# Designing a nanobody against a sigma factor sensor

The target is a sensor of an ECF-type sigma factor from Chitinophagaceae.

Target sequence: MKRILPFVILFTLSFAYSTQAQRSQSEKIEALKIAFLTERLQLTSSEAQQFWPVYQSYQNEVKGLRVDRKDGDILENEEKLLAIKKKYRPSFEKVIGADKTSRLYQAEKDFRTVLIKRLRNQRKN

Starting nanobody, numbered sequentially along the chain: QVKLEESGGGLVQAGGSLRLSCAASERMLGNYITAWFRQAPGAEREFVAVIKSSDGSTYYADSVKGRFTISRDNAKVTVYLQMNNLKREDTAVYFCAVFEFYSSGGQRIISDYWGQGTQVTVSS

Backbone model:
């Protein structure tokens, strides 16, 4: 019991540290996304105040899809993602207009590219 | 290398006020956004407020809207967070962050700079 306890504590601490580091990285990625979309969509203060609650609801549905379908068909997942985007389009258009809503979808694609490049640079450094 | 220096944190009674400052060590040449985040013990880092360098437009988290004001010094690279009517739930480490945007060779680059954090503690 005593000889096993040090290994359990060390293993538990390593797992907790790894989880904390991953959580901190995820929070910085969310901060980067907020900054990127704020700049890319050229939101006014009024638009931003209305946009972000809608965006949070949209993101929560997207996250729910991924949690529920770990082994799902790629095409079925793409279909459900598209359905969520279509569902939220009117809500986005109401708060930021049709032009900025169209740019939102492109901005999300662009952010993914920026994120991939950033992760490659971290590996090289 | 840009460094951010935060100041103004401390202990304050509920209902009180604090003003946080975020000073950059050098002038940023591109478009950038300055934001405040906070993290209470055991919680995820939470967005607080943002200000754009280009036109000064702002956005606030619902939990702080009407109580906190983000502003900048037009003559200096300094951003402030005025925190009024502080509540116990505002207790956290507050982080300043600057996001600088470039386009180079058809690629978009974001550089992010973070302060070390300043503790804000609101007592009853």
């Amino acid at each position: 019991m005593k000889r096993i306890l040090p290994f359990v504590i060390l293993f538990t601490l390593s797992f907790a540290y790894s989880t904390q580091a991953q959580r901190s990285q995820s929070e910085k990625i969310e901060a980067l996304k907020i900054a990127f979309l704020t700049e890319r969509l050229q939101l006014t203060s009024s638009e931003a105040q209305q946009f972000w609650p809608v965006y949070q609801s949209y993101q929560n549905e997207v996250k729910g899809l991924r949690v529920d379908r770990k082994d799902g068909d790629i095409l079925e997942n793409e279909e459900k993602l598209l359905a969520i985007k279509k569902k939220y389009r009117p809500s986005f258009e109401k708060v930021i207009g049709a032009d900025k809503t169209s740019r939102l979808y492109q901005a999300e694609k662009d952010f993914r590219t920026v994120l991939i490049k950033r992760l490659r640079n971290q590996r090289k450094n | 290398q840009v460094k951010l220096e935060e100041s103004g944190g401390g202990l304050v009674q509920a209902g009180g006020s604090l003003r946080l400052s975020c000073a950059a060590s050098e002038r940023m040449l591109g478009n950038y956004i300055t934001a405040w985040f906070r993290q209470a013990p055991g919680a995820e880092r939470e967005f607080v407020a943002v200000i754009k360098s280009s036109d000064g437009s702002t956005y606030y988290a619902d939990s702080v809207k009407g109580r906190f004001t983000i502003s900048r010094d037009n003559a200096k690279v300094t951003v402030y967070l005025q925190m009024n009517n502080l509540k116990r739930e505002d207790t956290a480490v507050y982080f300043c962050a600057v996001f600088e945007f470039y386009s180079s060779g058809g690629q978009r680059i974001i550089s992010d700079y973070w302060g070390q954090g300043t503790q804000v503690t609101v007592s009853s």

All structures and outcomes here come from computational prediction, and no binding was measured.

## Design 1

Q: The nanobody's Ile33 (CDR1) rests on target Ala35, Thr38 and Glu39, and its Phe99 (CDR3) on target Ala31, Leu32 and Ala35. How does Ile33Val/Phe99His compare with the start?

A: It ranks far lower, with no reliable pose. Polar histidine may suit that nonpolar helix face poorly, though neither substitution is tested alone.

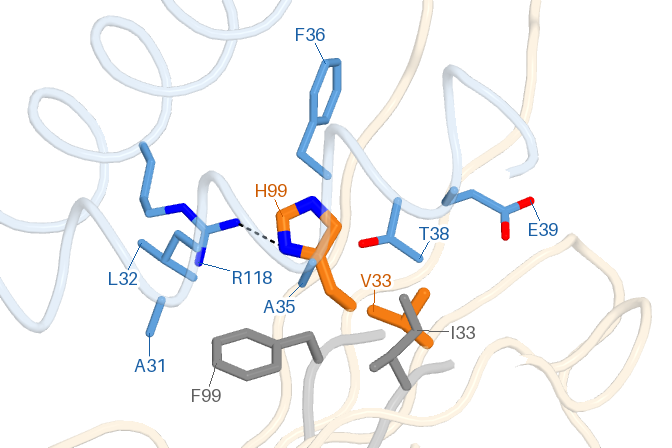
Phe99His and Ile33Val near target Ala31, Leu32, Ala35 and Thr38, with old side chains gray, new ones orange and target residues blue. Only one of the repeated predictions is pictured each time, with dashes for its possible hydrogen bonds; the text counts only contacts that most of the models share.

## Design 2

Q: Nanobody Asn31 (CDR1) hydrogen-bonds to target Glu39, while Phe99 and Phe101 (CDR3) together cover target Ala31, Leu32, Ala35, Phe36 and Glu39. What does Asn31Tyr/Phe99Val/Phe101Leu do?

A: The design ranks far lower and cannot be placed confidently. Smaller side chains probably cover less of the helix, and tyrosine may be too long to reproduce asparagine's hydrogen bond.

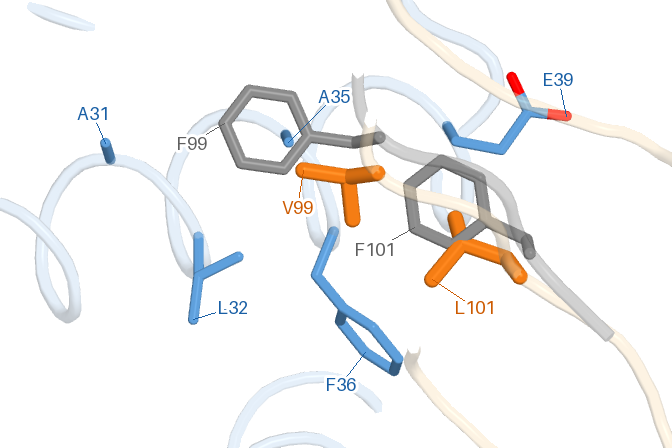
Phe99Val and Phe101Leu beside target Ala31, Leu32, Ala35, Phe36 and Glu39.

## Design 3

Q: Asn31Arg/Tyr59Thr/Asp112Ala replaces the nanobody's link to target Glu39, a CDR2 ring lying against target Ala48, Gln49 and Trp52, and a CDR3 acid that touches target Leu32 and pairs with Arg118. What follows?

A: It ranks far below the start, and its placement is uncertain. Arginine could pair with Glu39, but losing a ring and a salt bridge plausibly outweighs any gain.

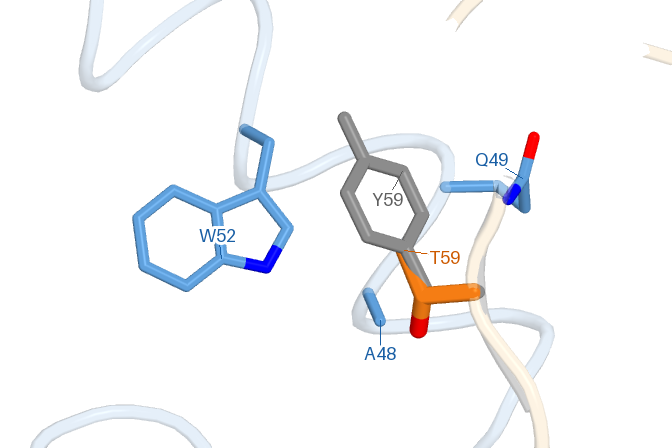
Tyr59Thr laid onto the earlier pose, by target Ala48, Gln49 and Trp52.

## Design 4

Q: Nanobody Ile33 touches target Ala35, Thr38 and Glu39, Lys52 (CDR2) leans on target Thr38, and Ser111 (CDR3) has no steady partner. How does Ile33Val/Lys52Arg/Ser111Arg fare?

A: It ranks far higher and becomes the current lead, carrying all three substitutions forward. Arg52 hydrogen-bonds to the backbone of target Thr38 and Leu43 and lies against Thr38 and Gln42. Its branched tip may suit backbone oxygens exposed where the helix turns into a loop, although its contribution is not isolated.

Val33 keeps Ala35 and Thr38, nanobody Asn31 now packs against Glu39, and framework Trp114 leaves target Lys28. Arg111 finds no lasting contact. Valine's presence here makes histidine the likelier problem in design 1.

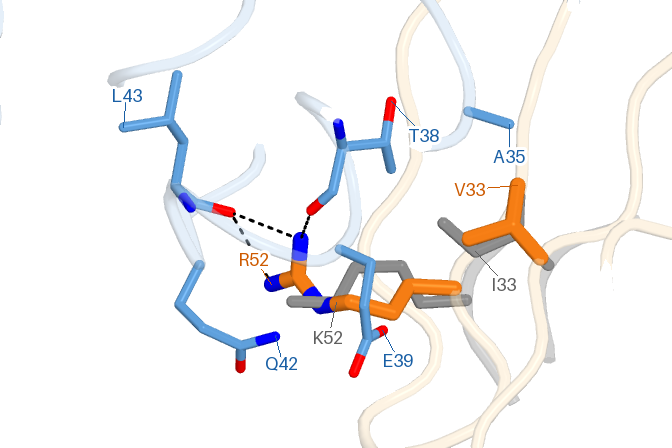
Lys52Arg and Ile33Val with target Ala35, Thr38, Glu39, Gln42 and Leu43.

## Design 5

Q: In the current lead, Ser57 (CDR2) grazes target Leu43, Thr44 and Ser45, and Arg108 (CDR3) sits near the like-charged target Arg40. What comes of Ser57Trp/Arg108Lys?

A: The pair ranks far lower, without a dependable pose. Tryptophan may crowd the target loop, while lysine leaves the charge repulsion unrelieved.

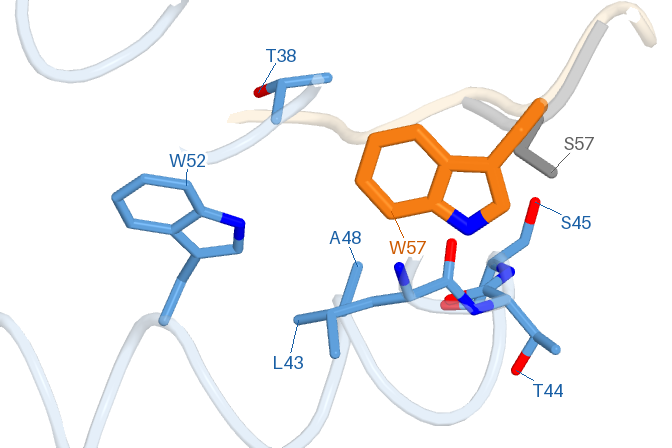
Ser57Trp laid onto the earlier pose, near target Leu43, Thr44 and Ser45.

## Design 6

Q: Ser57Tyr/Phe101Leu changes the serine skimming that loop and the nanobody ring resting on target Ala35, Phe36 and Glu39. Where does it rank?

A: Far lower than the current lead, with no convincing pose. Added bulk at 57 or reduced coverage at 101 could be responsible.

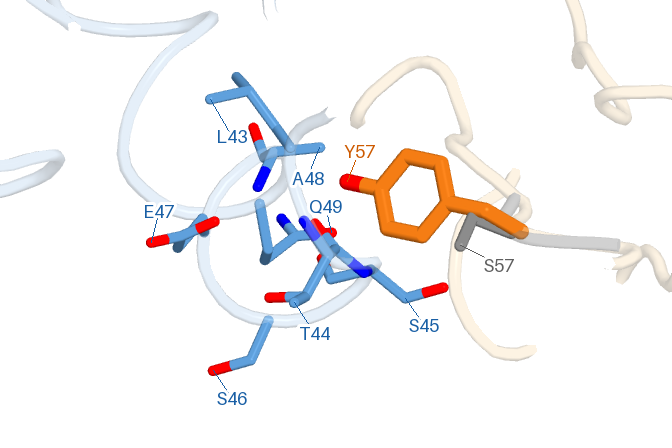
Ser57Tyr laid onto the earlier pose, along target Leu43 to Gln49.

## Design 7

Q: Nanobody Val33 contacts target Ala35 and Thr38, and Arg52 bonds to the backbone of target Thr38 and Leu43. What is the effect of Val33Ile/Arg52His?

A: This design ranks far lower, and no clear binding mode emerges. Isoleucine was accommodated in the start, so suspicion falls on histidine, which is probably too short for arginine's bonds.

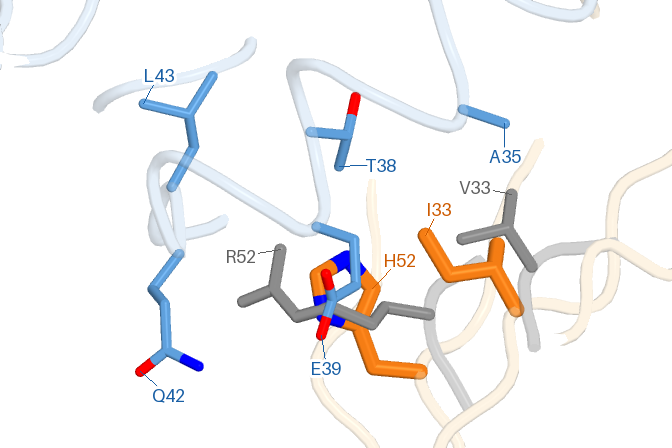
Arg52His and Val33Ile near target Ala35, Thr38, Gln42 and Leu43.

## Design 8

Q: Nanobody Phe101 covers target Ala35, Phe36 and Glu39. Ile110 (CDR3) nestles among target Leu32, Phe36 and Val114, with a backbone hydrogen bond to Arg118. How does Phe101Lys/Ile110Tyr compare?

A: It ranks far lower and lacks a trustworthy pose. Lysine brings charge to a largely hydrophobic patch, and tyrosine may overfill the space between the helices.

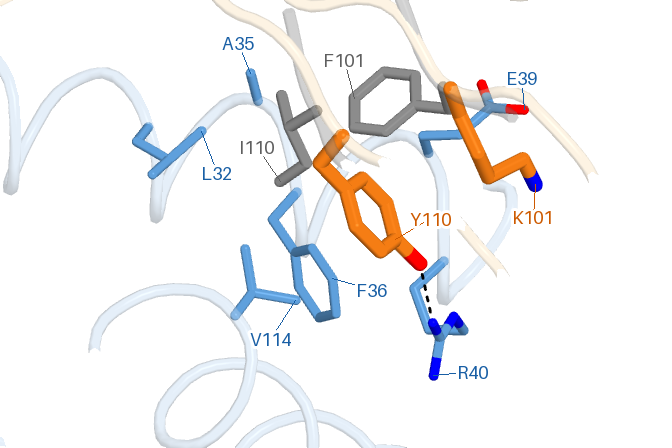
Ile110Tyr and Phe101Lys among target Leu32, Ala35, Phe36, Glu39 and Val114.

## Design 9

Q: Nanobody Val33 and Val50 (CDR2) both press on target Thr38, and Val33 also reaches Ala35. What happens with Val33Asn/Val50Asn?

A: The result ranks far lower. Asn33 only brushes target Ala35 and Glu39, and Asn50 has no steady partner. Nanobody Asn31, Phe47 and Arg52 lose their packing on Glu39, Ile34 and Thr38, respectively.

Nanobody Tyr59 gains packing and a hydrogen bond with Thr38, and Trp114 returns to target Lys28, but these apparently cannot compensate. Polar amides seem poor replacements for valines against the target's methyl groups.

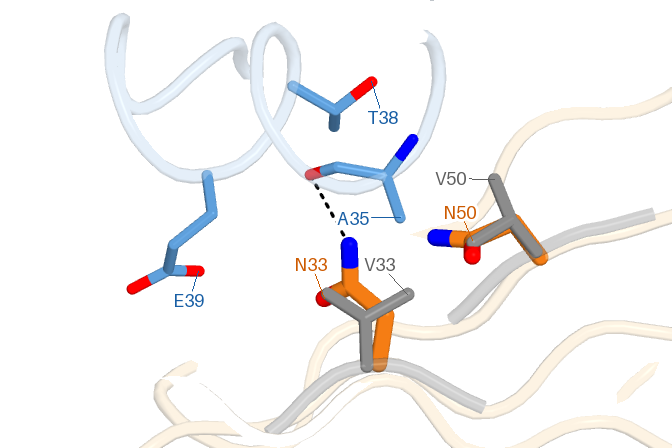
Val33Asn and Val50Asn beside target Ala35, Thr38 and Glu39.

## Design 10

Q: Arg52Leu/Ile110Thr alters the nanobody's link to the backbone of target Thr38 and Leu43, and its contact with target Leu32, Phe36 and Val114. What results?

A: A design that ranks far lower, with its position unresolved. Leucine's side chain cannot hydrogen-bond, and the smaller, polar threonine probably fills the hydrophobic patch less well.

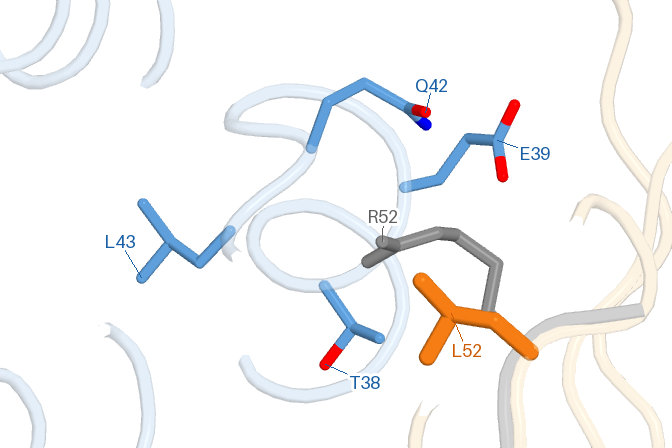
Arg52Leu laid onto the earlier pose, by target Thr38, Glu39, Gln42 and Leu43.

## Design 11

Q: Nanobody Arg52 bonds to the target backbone, and Asp112 forms a salt bridge with target Arg118. How does Arg52Val/Asp112Leu fare?

A: It ranks far lower and adopts a different pose. Val52 now skims target Lys28 and Leu32, while Leu112 lies against target Ser45 and makes a backbone hydrogen bond there. The replaced polar side chains may have helped fix the nanobody's orientation.

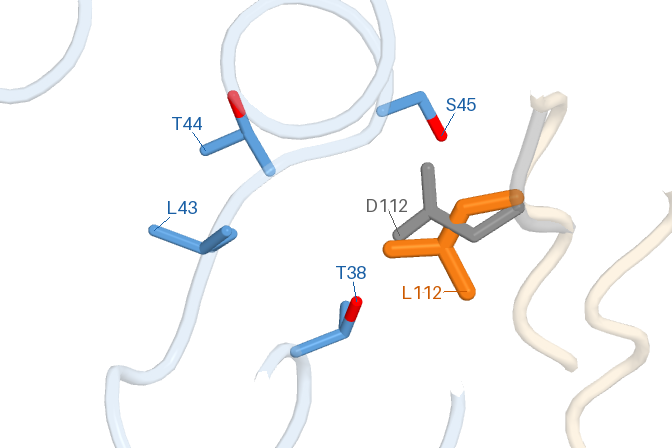
Asp112Leu, with the old binder laid onto the new pose, near target Thr38, Leu43, Thr44 and Ser45.

## Design 12

Q: Nanobody Val50 meets target Thr38, Ser57 grazes target Leu43 to Ser45, and Phe101 covers target Ala35, Phe36 and Glu39. What does Val50Leu/Ser57Arg/Phe101Tyr do?

A: It ranks far below the current lead, yielding no reliable pose. Every substitution adds bulk, so crowding is plausible, but its source is unclear.

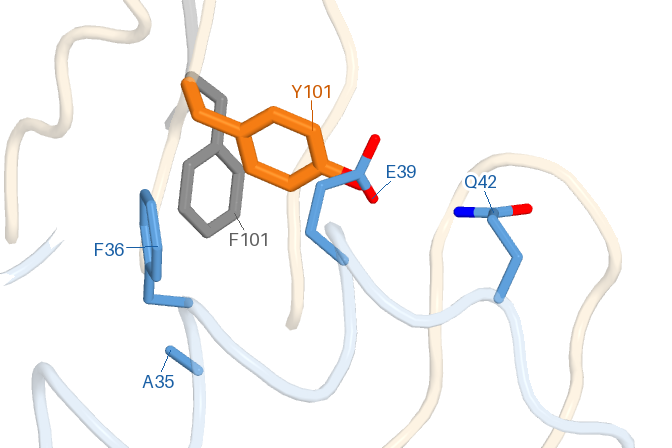
Phe101Tyr laid onto the earlier pose, by target Ala35, Phe36, Glu39 and Gln42.

## Design 13

Q: Val33Asp/Ser57Glu/Tyr59Ala changes the nanobody residues facing target Ala35 and Thr38, Leu43 to Ser45, and Ala48, Gln49 and Trp52, respectively. Where does it land?

A: It ranks far lower and docks differently. Asp33 pairs with target Arg112 and touches Ile116, Glu57 pairs with target Lys109, and Ala59 brushes target Thr113. The acids may favor this basic surface, but the new salt bridges apparently do not replace the original packing.

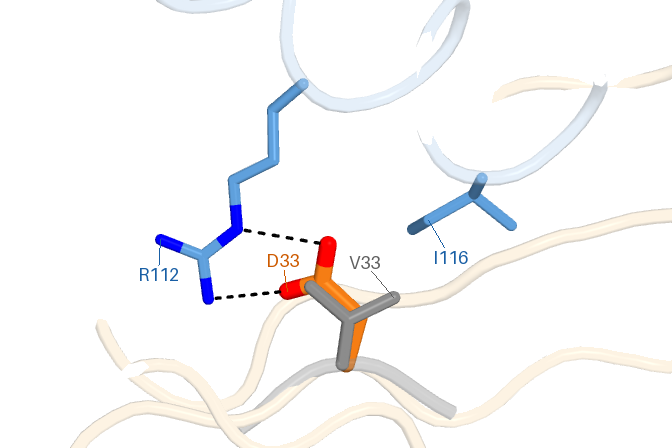
Val33Asp, with the old binder laid onto the new pose, near target Arg112 and Ile116.

## Design 14

Q: Nanobody Tyr59 lies on target Ala48, Gln49 and Trp52, Phe101 covers target Ala35, Phe36 and Glu39, and Arg108 approaches target Arg40. What about Tyr59Phe/Phe101Met/Arg108Gly?

A: The combination ranks far lower. Phe59 retains tyrosine's contacts, but Met101 loses Ala35, and Gly108 only grazes target Arg40 and Val114. Nanobody Arg52 shifts its packing from Thr38 to Glu39, and Ile110 loses its backbone bond to target Arg118. A loosened CDR3 may cost more than removing the repulsion gains.

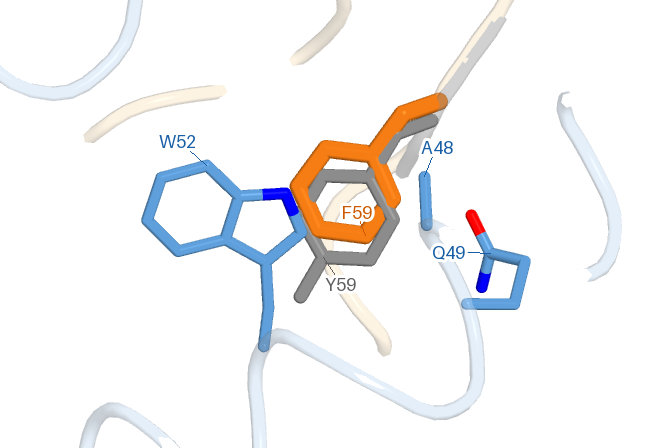
Tyr59Phe against target Ala48, Gln49 and Trp52.

## Design 15

Q: Nanobody Val33 rests on target Ala35 and Thr38, while CDR2's Ser54 and Ser57 lightly touch target Gln42 and Leu43 to Ser45, respectively. How does Val33Asn/Ser54Asn/Ser57Gly compare?

A: It ranks far lower, with no credible placement. Asn33, shared with design 9, is the likeliest cause, since it puts a polar group at a nonpolar contact.

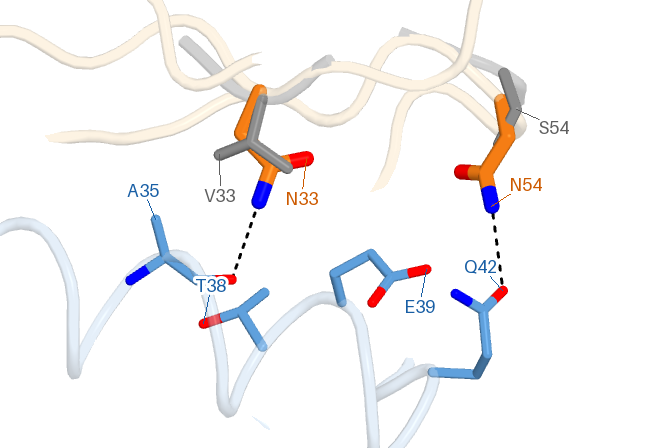
Val33Asn and Ser54Asn near target Ala35, Thr38, Glu39 and Gln42.

## Design 16

Q: Nanobody Ser57 skims target Leu43 to Ser45, and Ser103 (CDR3) has no steady partner. What comes of Ser57Gly/Ser103Arg?

A: It ranks higher and becomes the current lead, keeping both substitutions. Gly57 just brushes target Ser45, and Arg103 makes no lasting contact, so the contacts do not explain the gain. Glycine may ease the fit beside the loop, but its effect cannot be separated from arginine's.

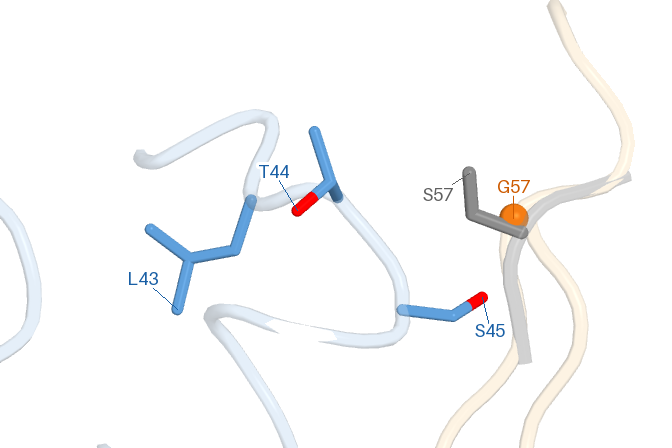
Ser57Gly beside target Leu43, Thr44 and Ser45.

## What the predictions favor

Design 16 is the best overall. It carries Ile33Val/Lys52Arg/Ser57Gly/Ser103Arg/Ser111Arg, ranks far higher than the start and has a confidently predicted interface.

Final nanobody: QVKLEESGGGLVQAGGSLRLSCAASERMLGNYVTAWFRQAPGAEREFVAVIRSSDGGTYYADSVKGRFTISRDNAKVTVYLQMNNLKREDTAVYFCAVFEFYRSGGQRIIRDYWGQGTQVTVSS

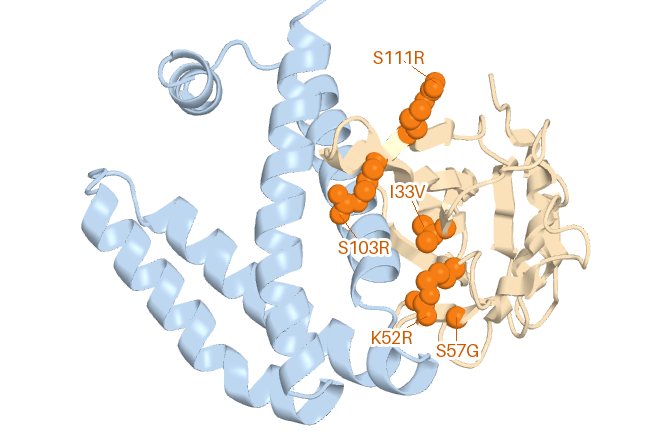
The final complex, with the target pale blue, the nanobody pale orange and side chains that differ from the start as orange spheres.

The predictions favor close hydrophobic packing along the target helix from Ala31 to Glu39. The nanobody supplies it with phenylalanines at 99 and 101, valines at 33 and 50, and framework Phe37, Phe47 and Trp114. Its Ile110 sits among target Leu32, Phe36 and Val114, and its aromatic Tyr59 meets target Ala48, Gln49 and Trp52.

Polar contacts surround this core. Nanobody Arg52 bonds to the backbone of target Thr38 and Leu43, Asn31 to target Glu39, Gln107 to target Lys117, and Asp112 to target Arg118. In the final model, nanobody Arg108 also touches target Phe36 and pairs with target Asp110, despite remaining near Arg40.

Since substitutions always come in groups, the cautions for each position are inferences. The predictions favor keeping nanobody position 57 small, and they disfavor polar residues at 33 and 50, shorter replacements for Arg52, changes to Phe99, Phe101 or Ile110, and loss of the ring at 59 or the acid at 112.